# Reading a minibinder interface with the exodeoxyribonuclease 7 small subunit

Target sequence: MRKPKSFEEGSASLQEVLDQLSDPATPLDKAIKLYSDAASLIAYCNETLEHAKLEMERIDLSLSSSIGHTGEEDILA

Starting binder sequence: NPNAPLPGETDVERGVRIRKRNIKTIDAYEEAQEAELAAIKAGEPPDSDARQKALKAIAELLPKILEILAQ

Co-folded model of the target and the binder:
Amino acid sequence: MRKPKSFEEGSASLQEVLDQLSDPATPLDKAIKLYSDAASLIAYCNETLEHAKLEMERIDLSLSSSIGHTGEEDILA
Amino acid sequence: NPNAPLPGETDVERGVRIRKRNIKTIDAYEEAQEAELAAIKAGEPPDSDARQKALKAIAELLPKILEILAQ
Repeated sequence: MRKPKSFEEGSASLQEVLDQLSDPATPLDKAIKLYSDAASLIAYCNETLEHAKLEMERIDLSLSSSIGHTGEEDILA
Repeated sequence: NPNAPLPGETDVERGVRIRKRNIKTIDAYEEAQEAELAAIKAGEPPDSDARQKALKAIAELLPKILEILAQ
């Protein structure tokens, strides 16, 4: 399967693949390929979203660090 | 509008709240993707509504995703 060029393309392709997999008329040999395509598209879409999630977390951790990083050390001690 | 400023909320606090909510939306979408594929794999009726609702919510945050990745 060709990799999508964007999240929008990947999510649209995933929807189409899942719709075809849900169709009982889909031939078995096509369904096996579609299943592989679905797994690849899920991985692609999630890679983009995981990257964005990590960046949002990085921003918020940086803000917390600049606000009180030294004073929270050894709170339990 | 869940992104609207709350009373007494700073811009920094608002940003943190919005980013945490966006992370939860992404988590929900990923869970819905896996659940839909798992249902198909088990020969069970898939629930595409959960994935599509989460995808619609991601579409609202997509401009911010592109902004973050460009940094």

The target was the small subunit of exodeoxyribonuclease 7 from Eubacteriales, or possibly one domain of it, and the binder was a 71-residue miniprotein. Every structure here was modelled, and every verdict on binding was a prediction drawn from a modelled interface, not a measurement.

The site was almost entirely helical. At one end, the target's Met56 and Ile59 lay beside the charged Lys53 and Asp60. Its Phe7, Asn46 and Leu49 occupied the middle, and its Leu18, Leu21 and Tyr35 lay toward the other end. The binder addressed this surface with two helices.

## The Met56 and Lys53 region and the binder's tail

Round 1 changed binder Arg19 to Ile and Ile23 to Arg, both on the first helix. Arg19 had rested against target Met56, Ile59 and Asp60, forming a salt bridge with the last, while Ile23 had touched target Lys53, Met56 and Glu57. The variant came out far behind the starting design in the prediction. It could not be placed reliably on the target. Exchanging the charged and hydrophobic side chains may have mismatched both, but this round could not apportion the blame.

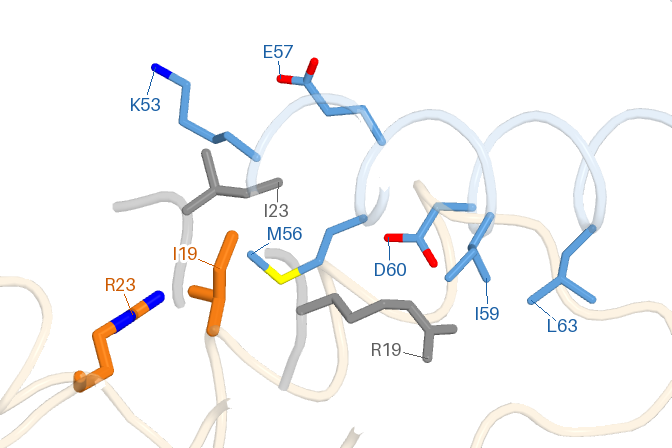
Binder Arg19 to Ile and Ile23 to Arg near target Lys53, Met56 and Asp60, with old side chains in gray, new ones in orange and target residues in blue. In every panel, a dashed line is a polar contact in that particular model; the text counts only contacts that most of the models share.

In round 2, binder Glu30 was changed to Gln. This first-helix glutamate had touched target Asn46 and Glu50, putting like charges close together. The predicted effect was neutral, and the edit was not kept. Gln30 hydrogen-bonded to target Asn46, Glu50 and Lys53 and lay against Leu49. These bonds may only have repaid the cost of taking polar groups out of water.

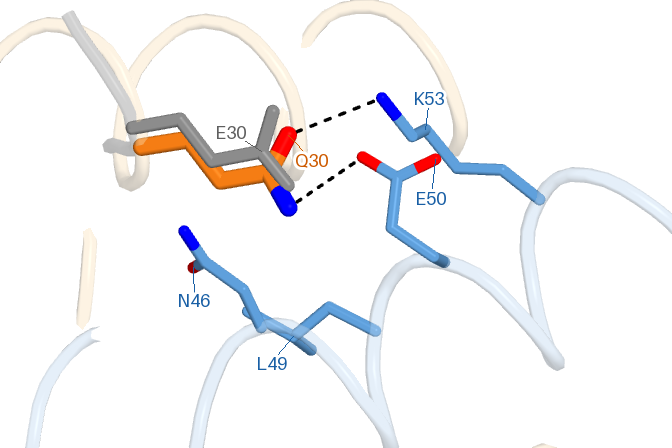
Binder Glu30 to Gln, with target Asn46, Leu49, Glu50 and Lys53.

Round 3 changed Gln71 to Tyr at the binder's tail, where the glutamine had made no lasting contact with the target. The predicted effect was negative. No dependable binding arrangement emerged, and the contacts did not explain the loss.

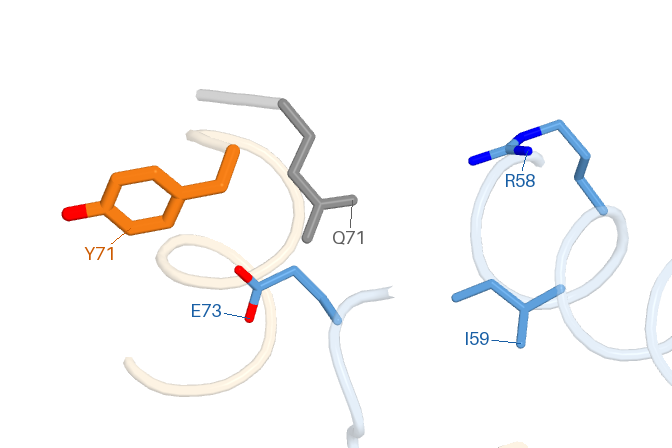
Binder Gln71 to Tyr, with target Arg58, Ile59 and Glu73.

Round 4 changed Asp27 to Glu on the binder's first helix. The aspartate had formed a salt bridge with target Lys53 while sitting near the like-charged Glu50. This variant came out behind in the prediction. Glu27 kept the bridge and also leaned on target Lys53, while target Ala52 traded its contact with binder Ile65 for one with Leu69. The longer, more flexible side chain perhaps cost more to hold in place for the same charge pairing.

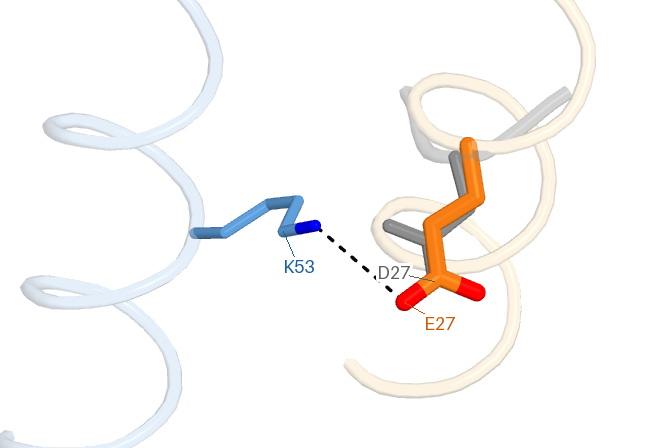
Binder Asp27 to Glu beside target Lys53.

Round 5 changed binder Arg19 to Lys, keeping a positive charge at the position that had met target Met56, Ile59 and Asp60. The predicted effect was strongly negative. With no trustworthy placement to inspect, the likely lesson was that charge alone did not suffice. Arginine reaches farther than lysine, and its flat guanidinium group can engage both oxygens of a carboxylate.

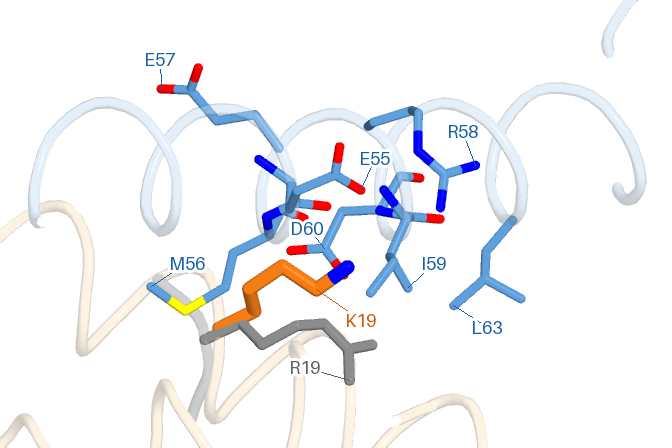
Binder Arg19 to Lys near target Met56, Ile59 and Asp60.

Round 6 combined binder Arg19 to Met with Leu69 to Glu. Arg19 had bridged to target Asp60, and Leu69, on the second helix, had touched target Thr48 and His51. The pair came out far behind in the prediction, and its position on the target was uncertain. Methionine cannot form a salt bridge, and glutamate put a charge where a hydrophobic side chain had sat, so either could have done harm.

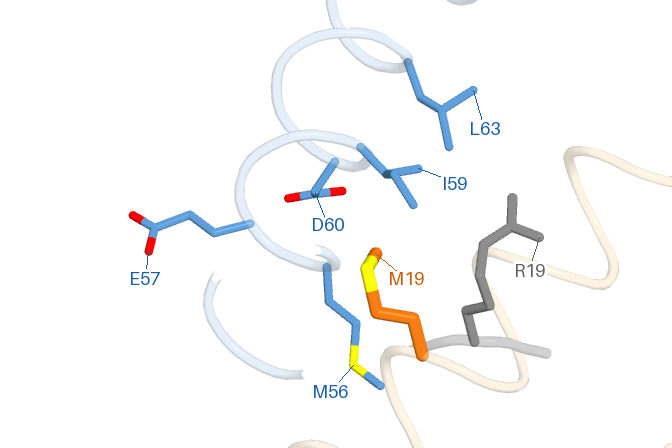
Binder Arg19 to Met near target Met56, Ile59 and Asp60.

In round 7, the edit was binder Ile23 to Tyr, at the position that had nestled against target Lys53, Met56 and Glu57. A large negative effect was predicted, with no well-defined complex. A bulky ring may not have fitted the space that the compact isoleucine filled.

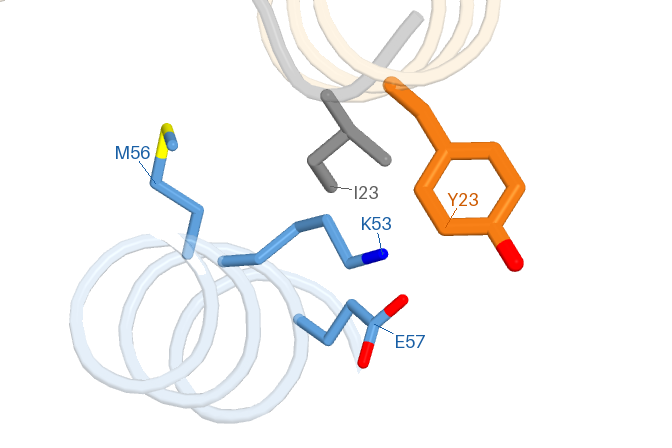
Binder Ile23 to Tyr among target Lys53, Met56 and Glu57.

## The central face and its flanks

Round 8 changed Gln33 to Thr on the binder's first helix. The glutamine had touched target Leu14 and Ile42 and hydrogen-bonded to Asn46. The variant came out far ahead in the prediction and became the best design so far. Thr33 gave up that bond but touched target Leu18 as well as Leu14 and Ile42. Elsewhere, binder Tyr29 gained a hydrogen bond to target Gln15, and binder Leu37 and Pro46 reached target Ala39 and Ser22, respectively, although some second-helix contacts were lost. A short side chain bearing a methyl group probably suited this hydrophobic patch better than a long polar one.

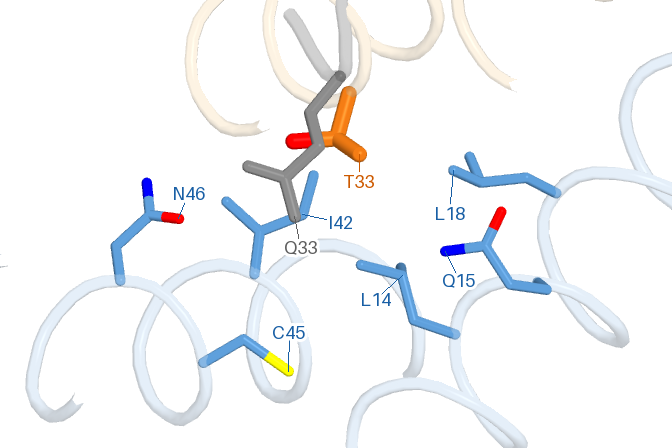
Binder Gln33 to Thr, with target Leu14, Leu18, Ile42 and Asn46.

With Thr33 carried forward, round 9 changed binder Tyr29 to Leu, one helical turn away. The tyrosine had lain against target Phe7 and Leu49 and hydrogen-bonded to Ser11 and Gln15. The predicted effect was large and negative. Of those partners, Leu29 kept only target Leu49, and the binder shifted on the target. Leucine apparently lacked the reach to span this part of the site.

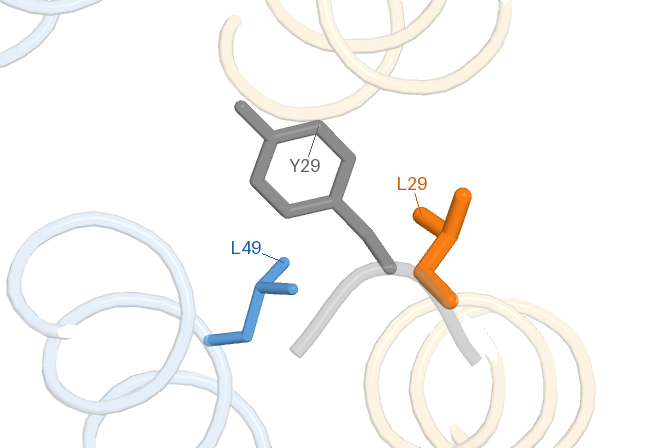
Binder Tyr29 to Leu beside target Leu49.

Round 10 paired binder Tyr29 to Met with Glu30 to Asp. Tyr29 had linked target Phe7, Ser11, Gln15 and Leu49, while Glu30 had touched target Asn46 near Glu50. In the prediction, this variant fell far behind the best design so far. No reliable arrangement was found. Loss of the tyrosine was a plausible cause, given round 9, but the shorter acid could also have contributed.

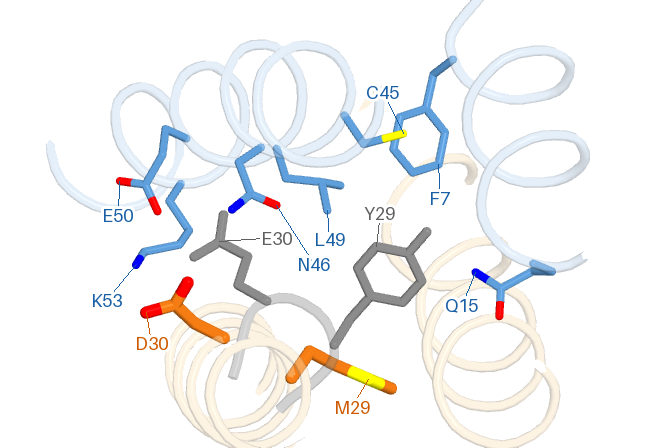
Binder Tyr29 to Met and Glu30 to Asp, with target Phe7, Gln15, Asn46, Leu49 and Glu50.

Round 11 changed binder Arg19 to Thr, where the arginine had still been touching target Met56, Ile59 and Asp60. The predicted effect was strongly negative, and the binder's placement was unresolved. Short and uncharged, threonine presumably replaced neither the salt bridge nor the packing of arginine's long stem.

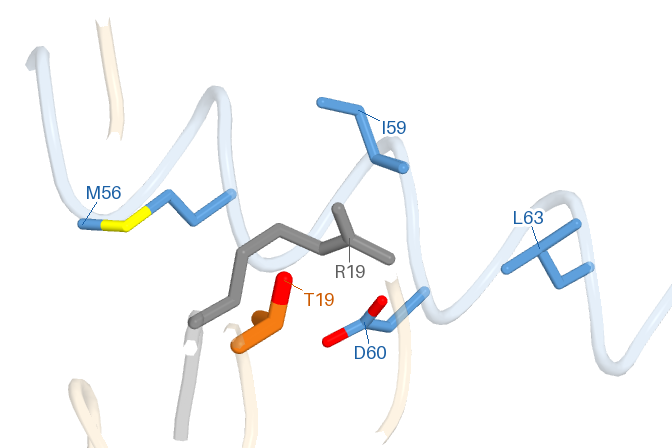
Binder Arg19 to Thr near target Met56, Ile59, Asp60 and Leu63.

Round 12 changed binder Tyr29 to Phe and Arg51 to Leu. Tyr29 had the partners described in round 9. Arg51, on the second helix, had touched target Leu18, hydrogen-bonded to Gln15 and formed a salt bridge with Asp19. Together the edits came out far behind in the prediction. The binder shifted, Phe29 retained only target Leu49, and Leu51 had no consistent partner. Losing the tyrosine hydroxyl, the arginine's polar contacts or both could have been responsible.

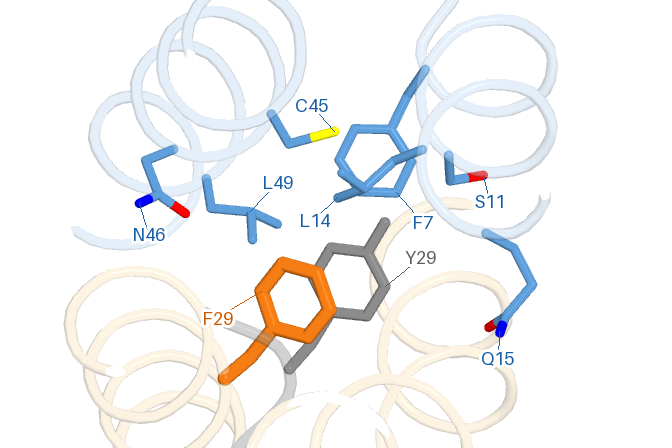
Binder Tyr29 to Phe, with target Phe7, Ser11, Gln15 and Leu49.

## The second helix and the Asp60 end

Round 13 changed Leu55 to Asn and Ala59 to Lys on the binder's second helix. Leu55 had touched target Gln15, and Ala59 had lacked a regular partner. The predicted effect was positive, so both edits joined Thr33 in the best design so far. Asn55 still touched target Gln15, Lys59 made no lasting contact, and binder Tyr29 lost its hydrogen bond to target Gln15. These contacts did not explain the gain, and neither edit could be credited alone.

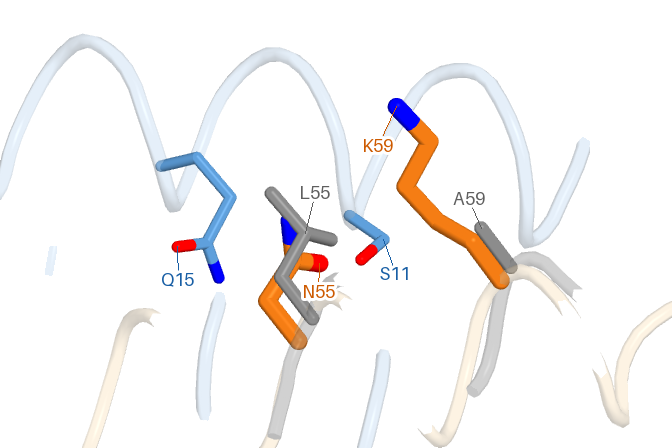
Binder Leu55 to Asn and Ala59 to Lys, with target Ser11 and Gln15.

Round 14 changed binder Arg19 to Ile on its own, at the position facing target Met56, Ile59 and Asp60. The prediction put it far behind, with no credible placement. Hydrophobic bulk seemed no substitute for arginine's reach and charge, which suggested that this edit alone could have accounted for the loss in round 1.

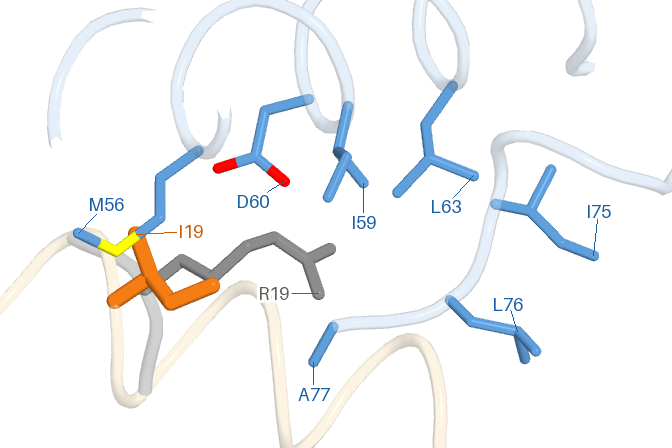
Binder Arg19 to Ile near target Met56, Ile59, Asp60 and Leu63.

## The edge around Leu21 and Ser22

Round 15 changed Glu36 to Tyr on the binder's first helix. The glutamate had touched target Leu18 and hydrogen-bonded to Ser22. This variant came out ahead in the prediction and became the best design so far. Tyr36 kept both interactions and added target Leu21, whose backbone also gained a hydrogen bond from binder Arg51. The ring probably covered the leucines better than a charged group could, while still offering a polar tip. Meanwhile, binder Thr33 exchanged target Leu14 and Leu18 for a hydrogen bond to Asn46, and binder Tyr29 lost its bond to target Ser11, so those particular contacts appeared dispensable.

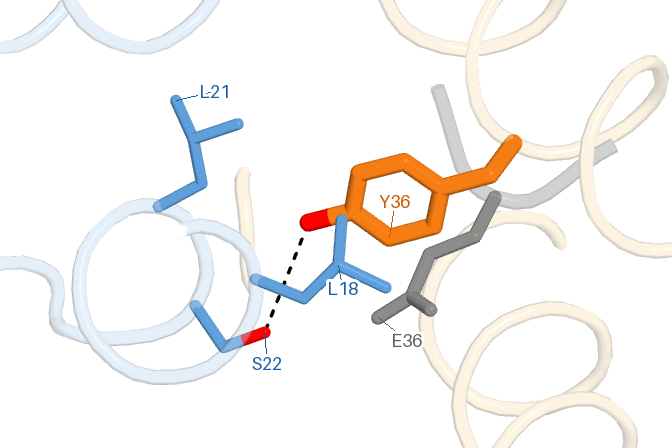
Binder Glu36 to Tyr, with target Leu18, Leu21 and Ser22.

Round 16 changed Pro46 to Leu in the loop between the binder's helices, where the proline had rested on target Ser22 and Pro24. The predicted effect was negative. Leu46 only grazed target Leu21, and binder Tyr36 lost its hydrogen bond to target Ser22. Binder Tyr29 and Lys41 also parted from target Phe7 and Tyr35, respectively. Proline's rigid ring may have held the loop in a shape that supported these contacts.

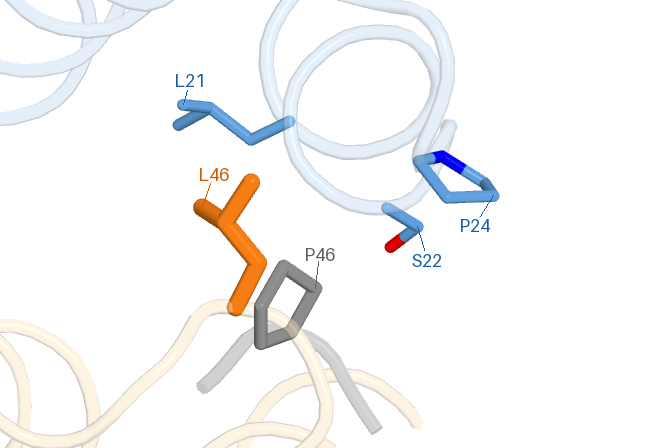
Binder Pro46 to Leu, with target Leu21, Ser22 and Pro24.

## The whole interface

The best design overall came from round 15 and carried Gln33 to Thr, Glu36 to Tyr, Leu55 to Asn and Ala59 to Lys. It came out far ahead of the starting design in the prediction.

Final binder sequence: NPNAPLPGETDVERGVRIRKRNIKTIDAYEEATEAYLAAIKAGEPPDSDARQKANKAIKELLPKILEILAQ

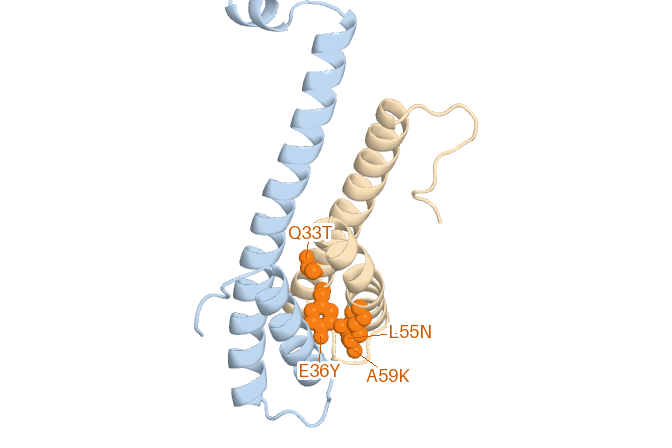
The final complex, with the target in pale blue, the binder in pale orange and the side chains that differ from the start as orange spheres.

This interface was modelled with confidence. Binder Asn55 hydrogen-bonded to target Ser22, and binder Lys59 formed a salt bridge with target Asp19, although neither contact had appeared when those edits were made. Binder Leu62, Ile65, Leu66 and Leu69 gathered around target Phe7.

The predictions favored a first helix with arginine at binder position 19, pairing with target Asp60, and a compact hydrophobic residue at 23, against target Met56. Further along the binder, they favored aspartate over glutamate at 27, tyrosine at 29 to span target Phe7 and Leu49, a small threonine at 33 beside target Ile42, and tyrosine at 36 over target Leu18 and Leu21. Binder Asn55 and Lys59 were supported only as a pair.

The changes to avoid in the binder, by the same predictions, were replacing Arg19, even with lysine, putting a bulky tyrosine at 23 or 71, and exchanging Tyr29 or Pro46 for leucine. Extra hydrogen bonds at position 30 brought no predicted benefit, whereas the favorable single edits both set more nonpolar surface against hydrophobic parts of the target while keeping a hydroxyl for its polar neighbors.